# Side-chain recognition between a minibinder and a cupin protein

The starting design is a helical minibinder of 73 residues, modelled against the strands and loops of a cupin type-2 domain-containing protein.

Target sequence: MKRTISSGNLFDPGAPAGPDEQIDALVEEAGVSIERIVSRGHASPPDFWYDSPRAEWVVLLSGAAALEFEGKPELHPMKPGDHVLIDAHRRHRVAWTSDAEPSVWLAVYYPGVCQ

Starting design: QRERIRANLRRGVFNLFGVNASEAMLEEQRIAYEEWARERGQEPFLDPSRILANLASQFLWENKERLGLEPVQ

Predicted structure:
């Protein structure tokens, strides 16, 4: 019934940095996920596309990156503060993230309208 | 690595359908996921965890009728 107050700072380091993305689940309720993602030079593997049945609203909080959307030839560069709403099943990938500094993302996944 | 697959399947089942899967159901789903991934030409043990979570969600969604799952509204 009563919840413990959960708090933190998205810019605090977490677990030790590894060669792959760090993903911290912050909220998982009723089909909604809120995740902190930390990337350092990460890019999606060749020919891999994210294709989620959930919609994703994502913001870059620090660092630098670019997304790629299937069917669009131009990359979608992102600066801190930039955000993107990605509809369910809209195929996308991470083209690159900065090697010079960590890129910190906040992602919100929620049920999209499926018809 | 099977444990990573099961953890992502458990997360996906709860997030997409609002139910908690039993361990037996998760093991059955893991086996089905591995077959589904291979049929798509995907390595079922891909890293990082976000890629695995995405593939697990795709598997659950595409197979929801066979698995007896109903989406949350």
């Amino acid at each position: 019934m009563k919840r413990t107050i959960s708090s933190g700072n998205l810019f605090d380091p977490g677990a030790p940095a590894g060669p792959d993305e760090q993903i911290d689940a912050l909220v998982e309720e009723a089909g909604v996920s809120i995740e902190r993602i930390v990337s350092r030079g990460h890019a999606s593997p060749p020919d891999f596309w994210y294709d989620s049945p959930r919609a994703e609203w994502v913001v870059l909080l620090s660092g630098a990156a670019a997304l790629e959307f299937e069917g669009k030839p131009e990359l979608h560069p992102m600066k801190p503060g930039d955000h993107v709403l990605i509809d369910a099943h809209r195929r996308h990938r991470v083209a690159w993230t900065s090697d010079a500094e960590p890129s910190v993302w906040l992602a919100v996944y929620y049920p999209g309208v499926c018809q | 690595q099977r444990e990573r697959i099961r953890a992502n399947l458990r997360r996906g089942v709860f997030n997409l359908f609002g139910v908690n899967a039993s361990e037996a159901m998760l093991e059955e789903q893991r086996i089905a996921y591995e077959e589904w991934a291979r049929e798509r030409g995907q390595e079922p043990f891909l890293d990082p965890s976000r890629i695995l979570a995405n593939l697990a969600s795709q598997f659950l969604w595409e197979n929801k009728e066979r698995l007896g799952l109903e989406p949350v509204q």

Every structure and every effect on binding described here comes from calculation, not from experiment.

On the binder's first helix, Arg11 forms salt bridges with target Glu28 and Glu35, Asn15 hydrogen-bonds to target Gly31 and Ser33, and Leu16 rests against target Pro53 and Arg54. On its fourth helix, Arg50 reaches across target Ile23, Ile37 and Tyr50, while Ile51, Asn54, Leu55, Ser57, Gln58 and Trp61 follow the target loop from Pro45 to Pro53.

## S49E

According to the prediction, the S49E mutant binds far worse than the starting design, which remains the running best. Binder Ser49, on the fourth helix, only grazes target Ile23, and the mutant cannot be placed reliably. Repulsion from target Asp20 and Glu21 is conceivable, but the contacts establish no cause.

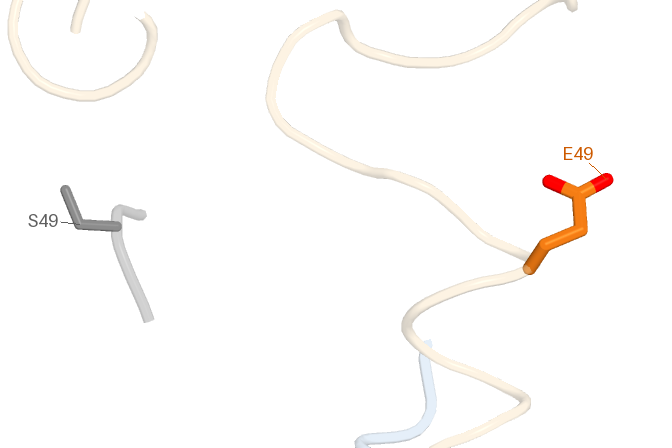
S49E overlaid on the earlier pose, with the old side chain gray and the new one orange; target residues, blue in close-ups, are too distant to appear here. Only one of the repeated predictions is pictured each time, with dashes for its possible hydrogen bonds; the text goes by what most predictions agree on, which may be fewer bonds.

## Y33F

Put simply, Y33F is predicted to make the binder stick far more tightly. Neither ring at this second-helix position touches the target steadily. Elsewhere, binder Phe14 gains packing against target Glu29 and Ala30, and binder Ser49 gains a backbone hydrogen bond with target Asp20. Binder Arg50 loses its salt bridge to target Glu56, and binder Gln58 its hydrogen bond to target Asp51. Removing the hydroxyl presumably acts indirectly, by changing how the helices settle. Y33F is carried forward.

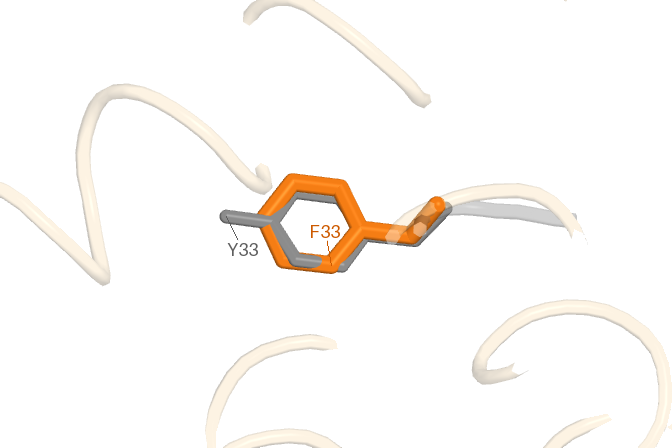
Y33F, with no target residue near enough to draw.

## R50V

With R50V introduced, the computed affinity falls steeply. In the running best, binder Arg50 pairs with target Glu21, lies against Ile23, Ile37 and Tyr50, and hydrogen-bonds to Tyr50 and Tyr109. Valine keeps some packing but loses Ile37 and all of these polar bonds, suggesting that the site rewards a long side chain with a charged tip. New contacts from binder Phe45 to target Pro45 and Phe48 do not compensate.

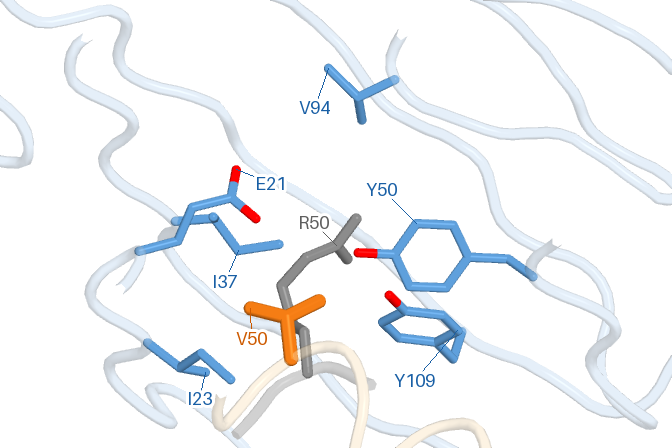
R50V among target Glu21, Ile23, Ile37, Tyr50 and Tyr109.

## N15D

The effect of N15D on the binder's modelled hold is a marked loosening. Binder Asn15 hydrogen-bonds to target Glu28 and Ser33 and, backbone to backbone, to Gly31. Aspartate trades these bonds for a salt bridge with target Arg54 and puts a negative charge beside Glu28. The contacts recently gained by binder Phe14 and Ser49 also vanish. A neutral amide, able to donate hydrogen bonds, appears better suited here.

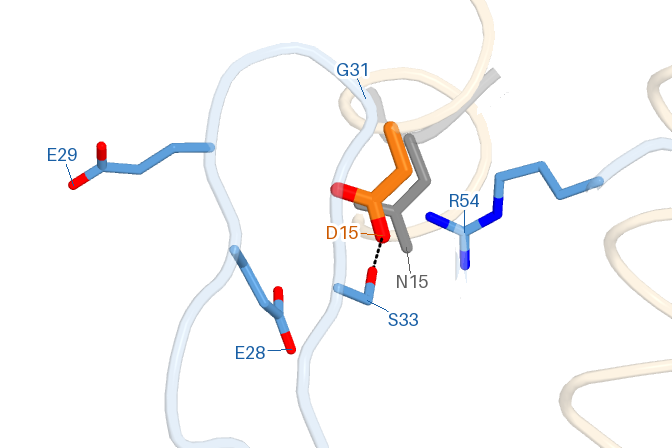
N15D beside target Glu28, Gly31, Ser33 and Arg54.

## L16Q

The prediction has the L16Q mutant binding far worse than the running best. Binder Leu16 covers target Pro53 and Arg54, whereas glutamine keeps only Pro53. Binder Ser57 also leaves that proline, although binder Phe45 reaches target Pro45 and binder Arg50 pairs again with target Glu56. A polar amide is probably a poor replacement for leucine's nonpolar surface.

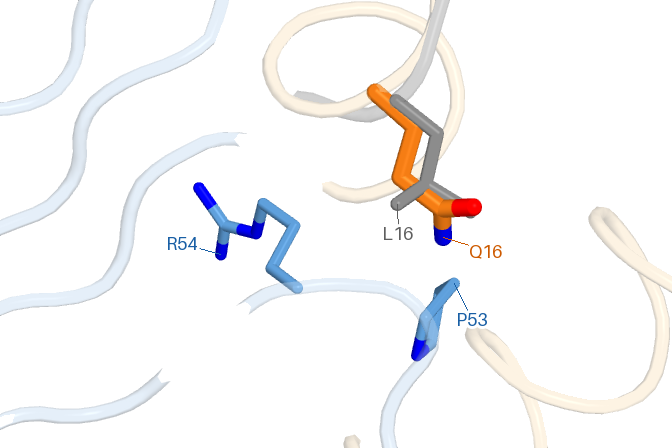
L16Q against target Pro53 and Arg54.

## W61L

In short, W61L is expected to make the binder stick much less tightly. Binder Trp61, on the fourth helix, lies against target Pro53; with leucine, no dependable complex emerges. Aromatic faces pair well with proline rings, and the smaller aliphatic side chain probably cannot supply that fit.

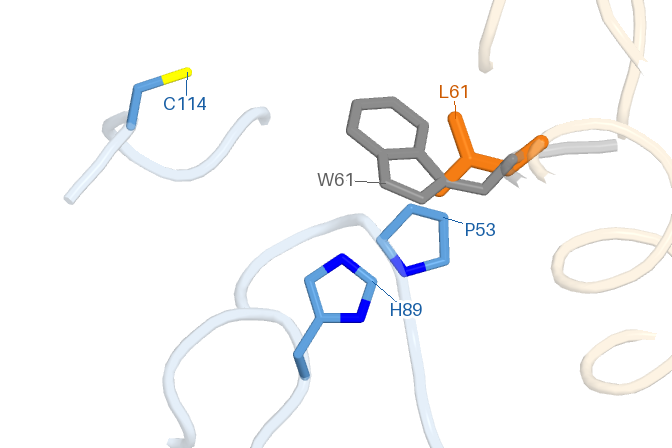
W61L near target Pro53, His89 and Cys114.

## N54F

With N54F in place, predicted affinity drops sharply. Binder Asn54 sits against target Tyr50 and hydrogen-bonds to the backbone of Asp51. The mutant's position on the target is uncertain, but a phenyl ring cannot make that bond and may be too bulky for the space.

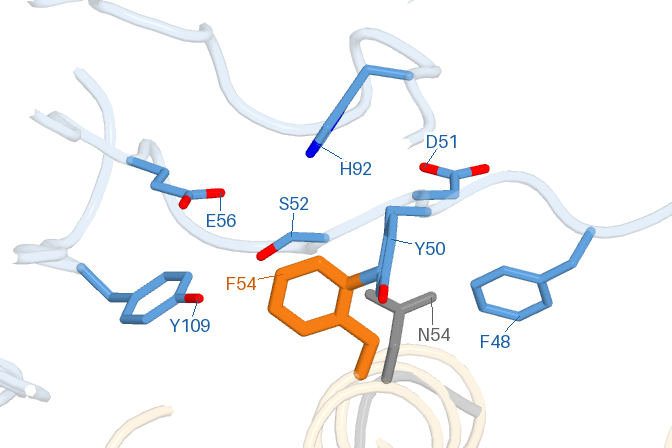
N54F with target Phe48, Tyr50, Asp51 and Ser52.

## P48I

The P48I substitution tightens the binder's predicted hold. Binder Pro48, in the loop before the fourth helix, only brushes target Asp20. Isoleucine instead meets target Pro45, and binder Phe45 settles against target Pro45 and Phe48. The gain need not come from isoleucine's own contact, since lifting proline's backbone constraint may let the whole segment sit better. Y33F+P48I becomes the running best.

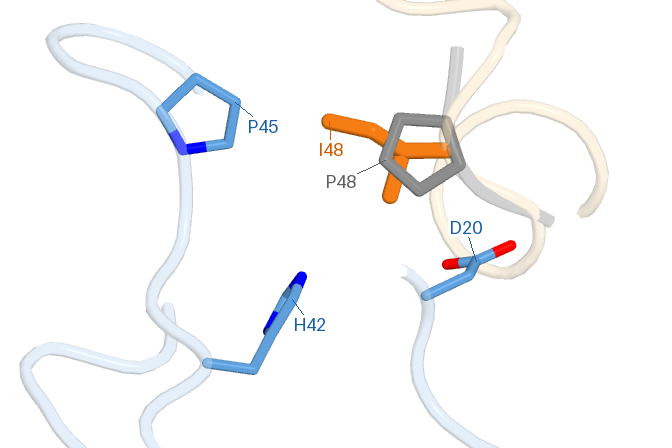
P48I near target Asp20, His42 and Pro45.

## N54D

According to the prediction, the N54D mutant binds about as well as the running best. Aspartate preserves both the packing against target Tyr50 and the hydrogen bond to the Asp51 backbone. Taken with N54F, this suggests that compact shape and polarity matter more here than neutrality. The binder keeps Asn54.

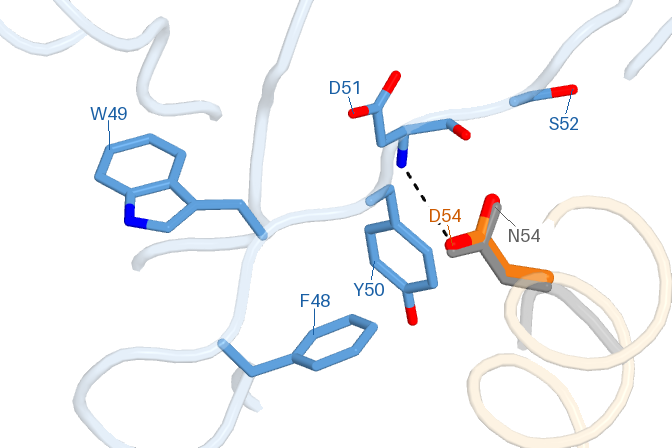
N54D beside target Phe48, Trp49, Tyr50, Asp51 and Ser52.

## D47I

Put plainly, D47I leaves the binder sticking far less tightly in the calculation. Asp47, in the binder's loop, makes only glancing contact with target Asp20, and the mutant finds no convincing placement. The contacts do not explain the loss; aspartate may help organize the turn into the fourth helix.

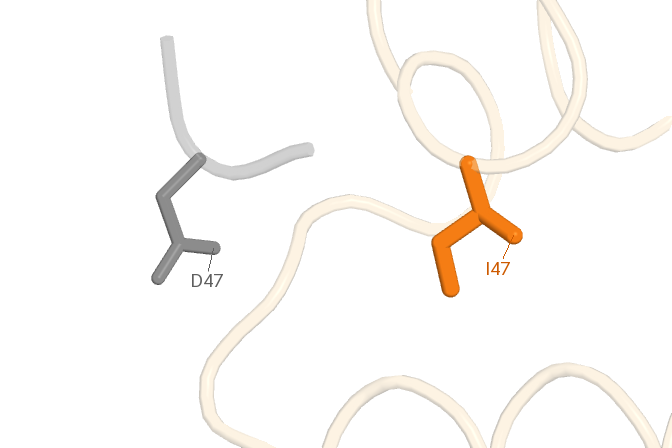
D47I overlaid on the earlier pose, with no target residue near enough to draw.

## F45Y

Once F45Y is introduced, modelled affinity falls a long way. Binder Phe45, on the third helix, rests on target Pro45 and Phe48, but the tyrosine mutant has no trustworthy bound arrangement. The added hydroxyl may crowd this nonpolar patch or be buried without a partner.

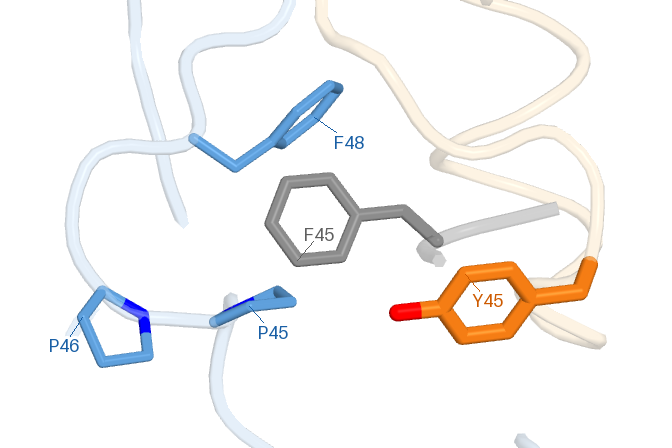
F45Y overlaid on the earlier pose, by target Pro45, Pro46 and Phe48.

## Q58D

For Q58D, the computed hold on the target is much looser. Binder Gln58 lies against target Asp51, and the mutant cannot be positioned with confidence. Aspartate is shorter and would bring like charges together, either of which could account for the loss.

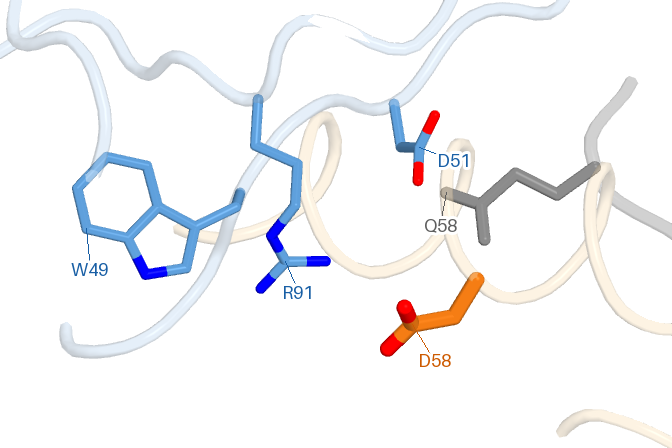
Q58D overlaid on the earlier pose, by target Trp49, Asp51 and Arg91.

## I48F

The I48F mutant is predicted to bind much like the running best. Phenylalanine touches target Pro45 as isoleucine does, so the larger ring seems to be accommodated without adding anything useful. Ile48 stays in the binder.

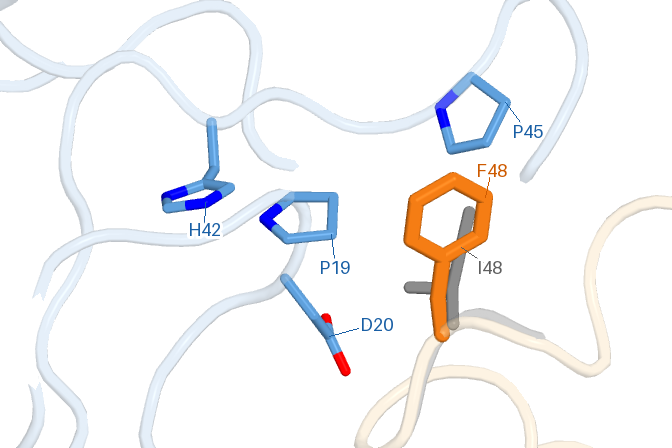
I48F near target Pro19, Asp20, His42 and Pro45.

## R11H

In brief, R11H is expected to leave the binder sticking about as before. Binder Arg11 lies along target Glu28 and forms a salt bridge with it, whereas histidine offers the same residue a hydrogen bond. Either polar link apparently suffices, and Arg11 is retained.

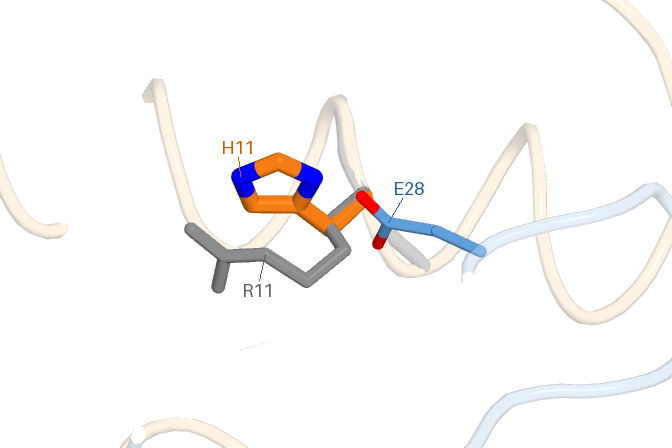
R11H beside target Glu28.

## I48K

With I48K introduced, predicted affinity holds roughly steady, and the running best is unchanged. Lysine gives up the packing against target Pro45 and scarcely reaches Asp20. Because isoleucine, phenylalanine and lysine fare alike, the earlier gain at binder position 48 probably owes more to removing proline than to any particular contact.

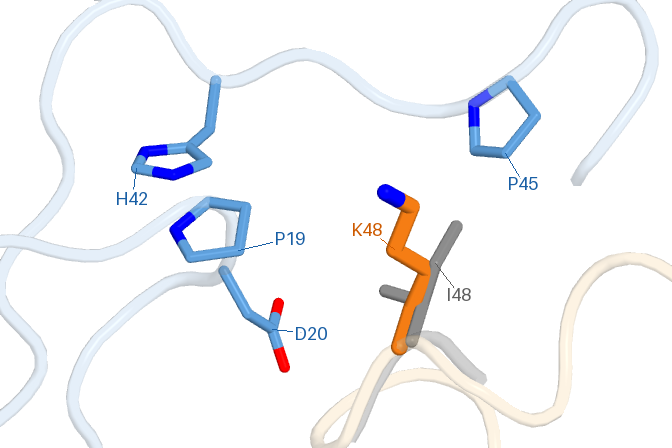
I48K near target Pro19, Asp20, His42 and Pro45.

## P71F

The P71F substitution greatly loosens the modelled hold. Binder Pro71, in the C-terminal loop, has no persistent target contact, and the mutant yields no reliable complex. The contacts leave this unexplained, although proline may help shape the tail.

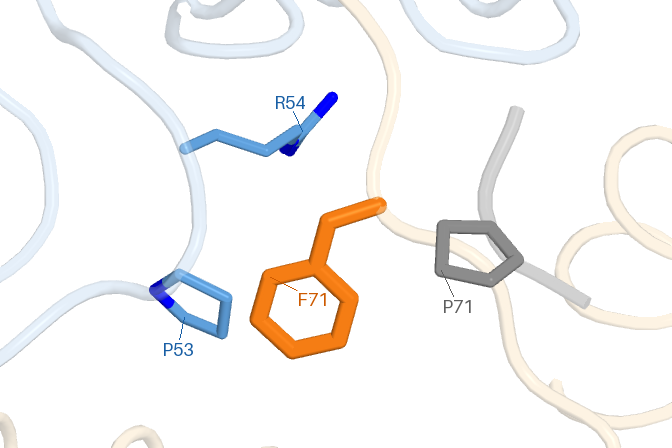
P71F overlaid on the earlier pose, by target Pro53 and Arg54.

## Y33F+P48I and the target's preferences

The best design of the series is Y33F+P48I, which has a confidently modelled interface and is predicted to bind far better than the start.

Final design: QRERIRANLRRGVFNLFGVNASEAMLEEQRIAFEEWARERGQEPFLDISRILANLASQFLWENKERLGLEPVQ

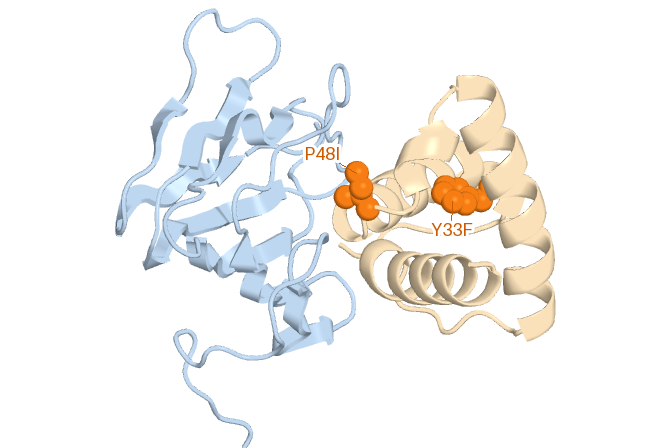
The final complex, with the target pale blue, the binder pale orange and the Y33F+P48I side chains as orange spheres.

The predictions favor a binder that covers the target loop from Pro45 to Arg54 with nonpolar side chains. Binder Phe45, Ile51 and Leu55 gather around target Phe48, while binder Leu16 and Trp61 meet target Pro53. The favored polar residues on the binder are a long, cationic Arg50, neutral amides at 15 and 58, compact asparagine or aspartate at 54, and arginine or histidine at 11 to engage target Glu28. Phenylalanine is preferred to tyrosine at binder positions 33 and 45, and position 48 accepts varied replacements for proline.

The same predictions argue against the acidic substitutions tried at binder positions 15, 49 and 58, bulk at 54, a polar side chain at 16, and smaller ones at 50 and 61. They also favor keeping binder Asp47 and Pro71: a residue with little target contact is not necessarily free to change.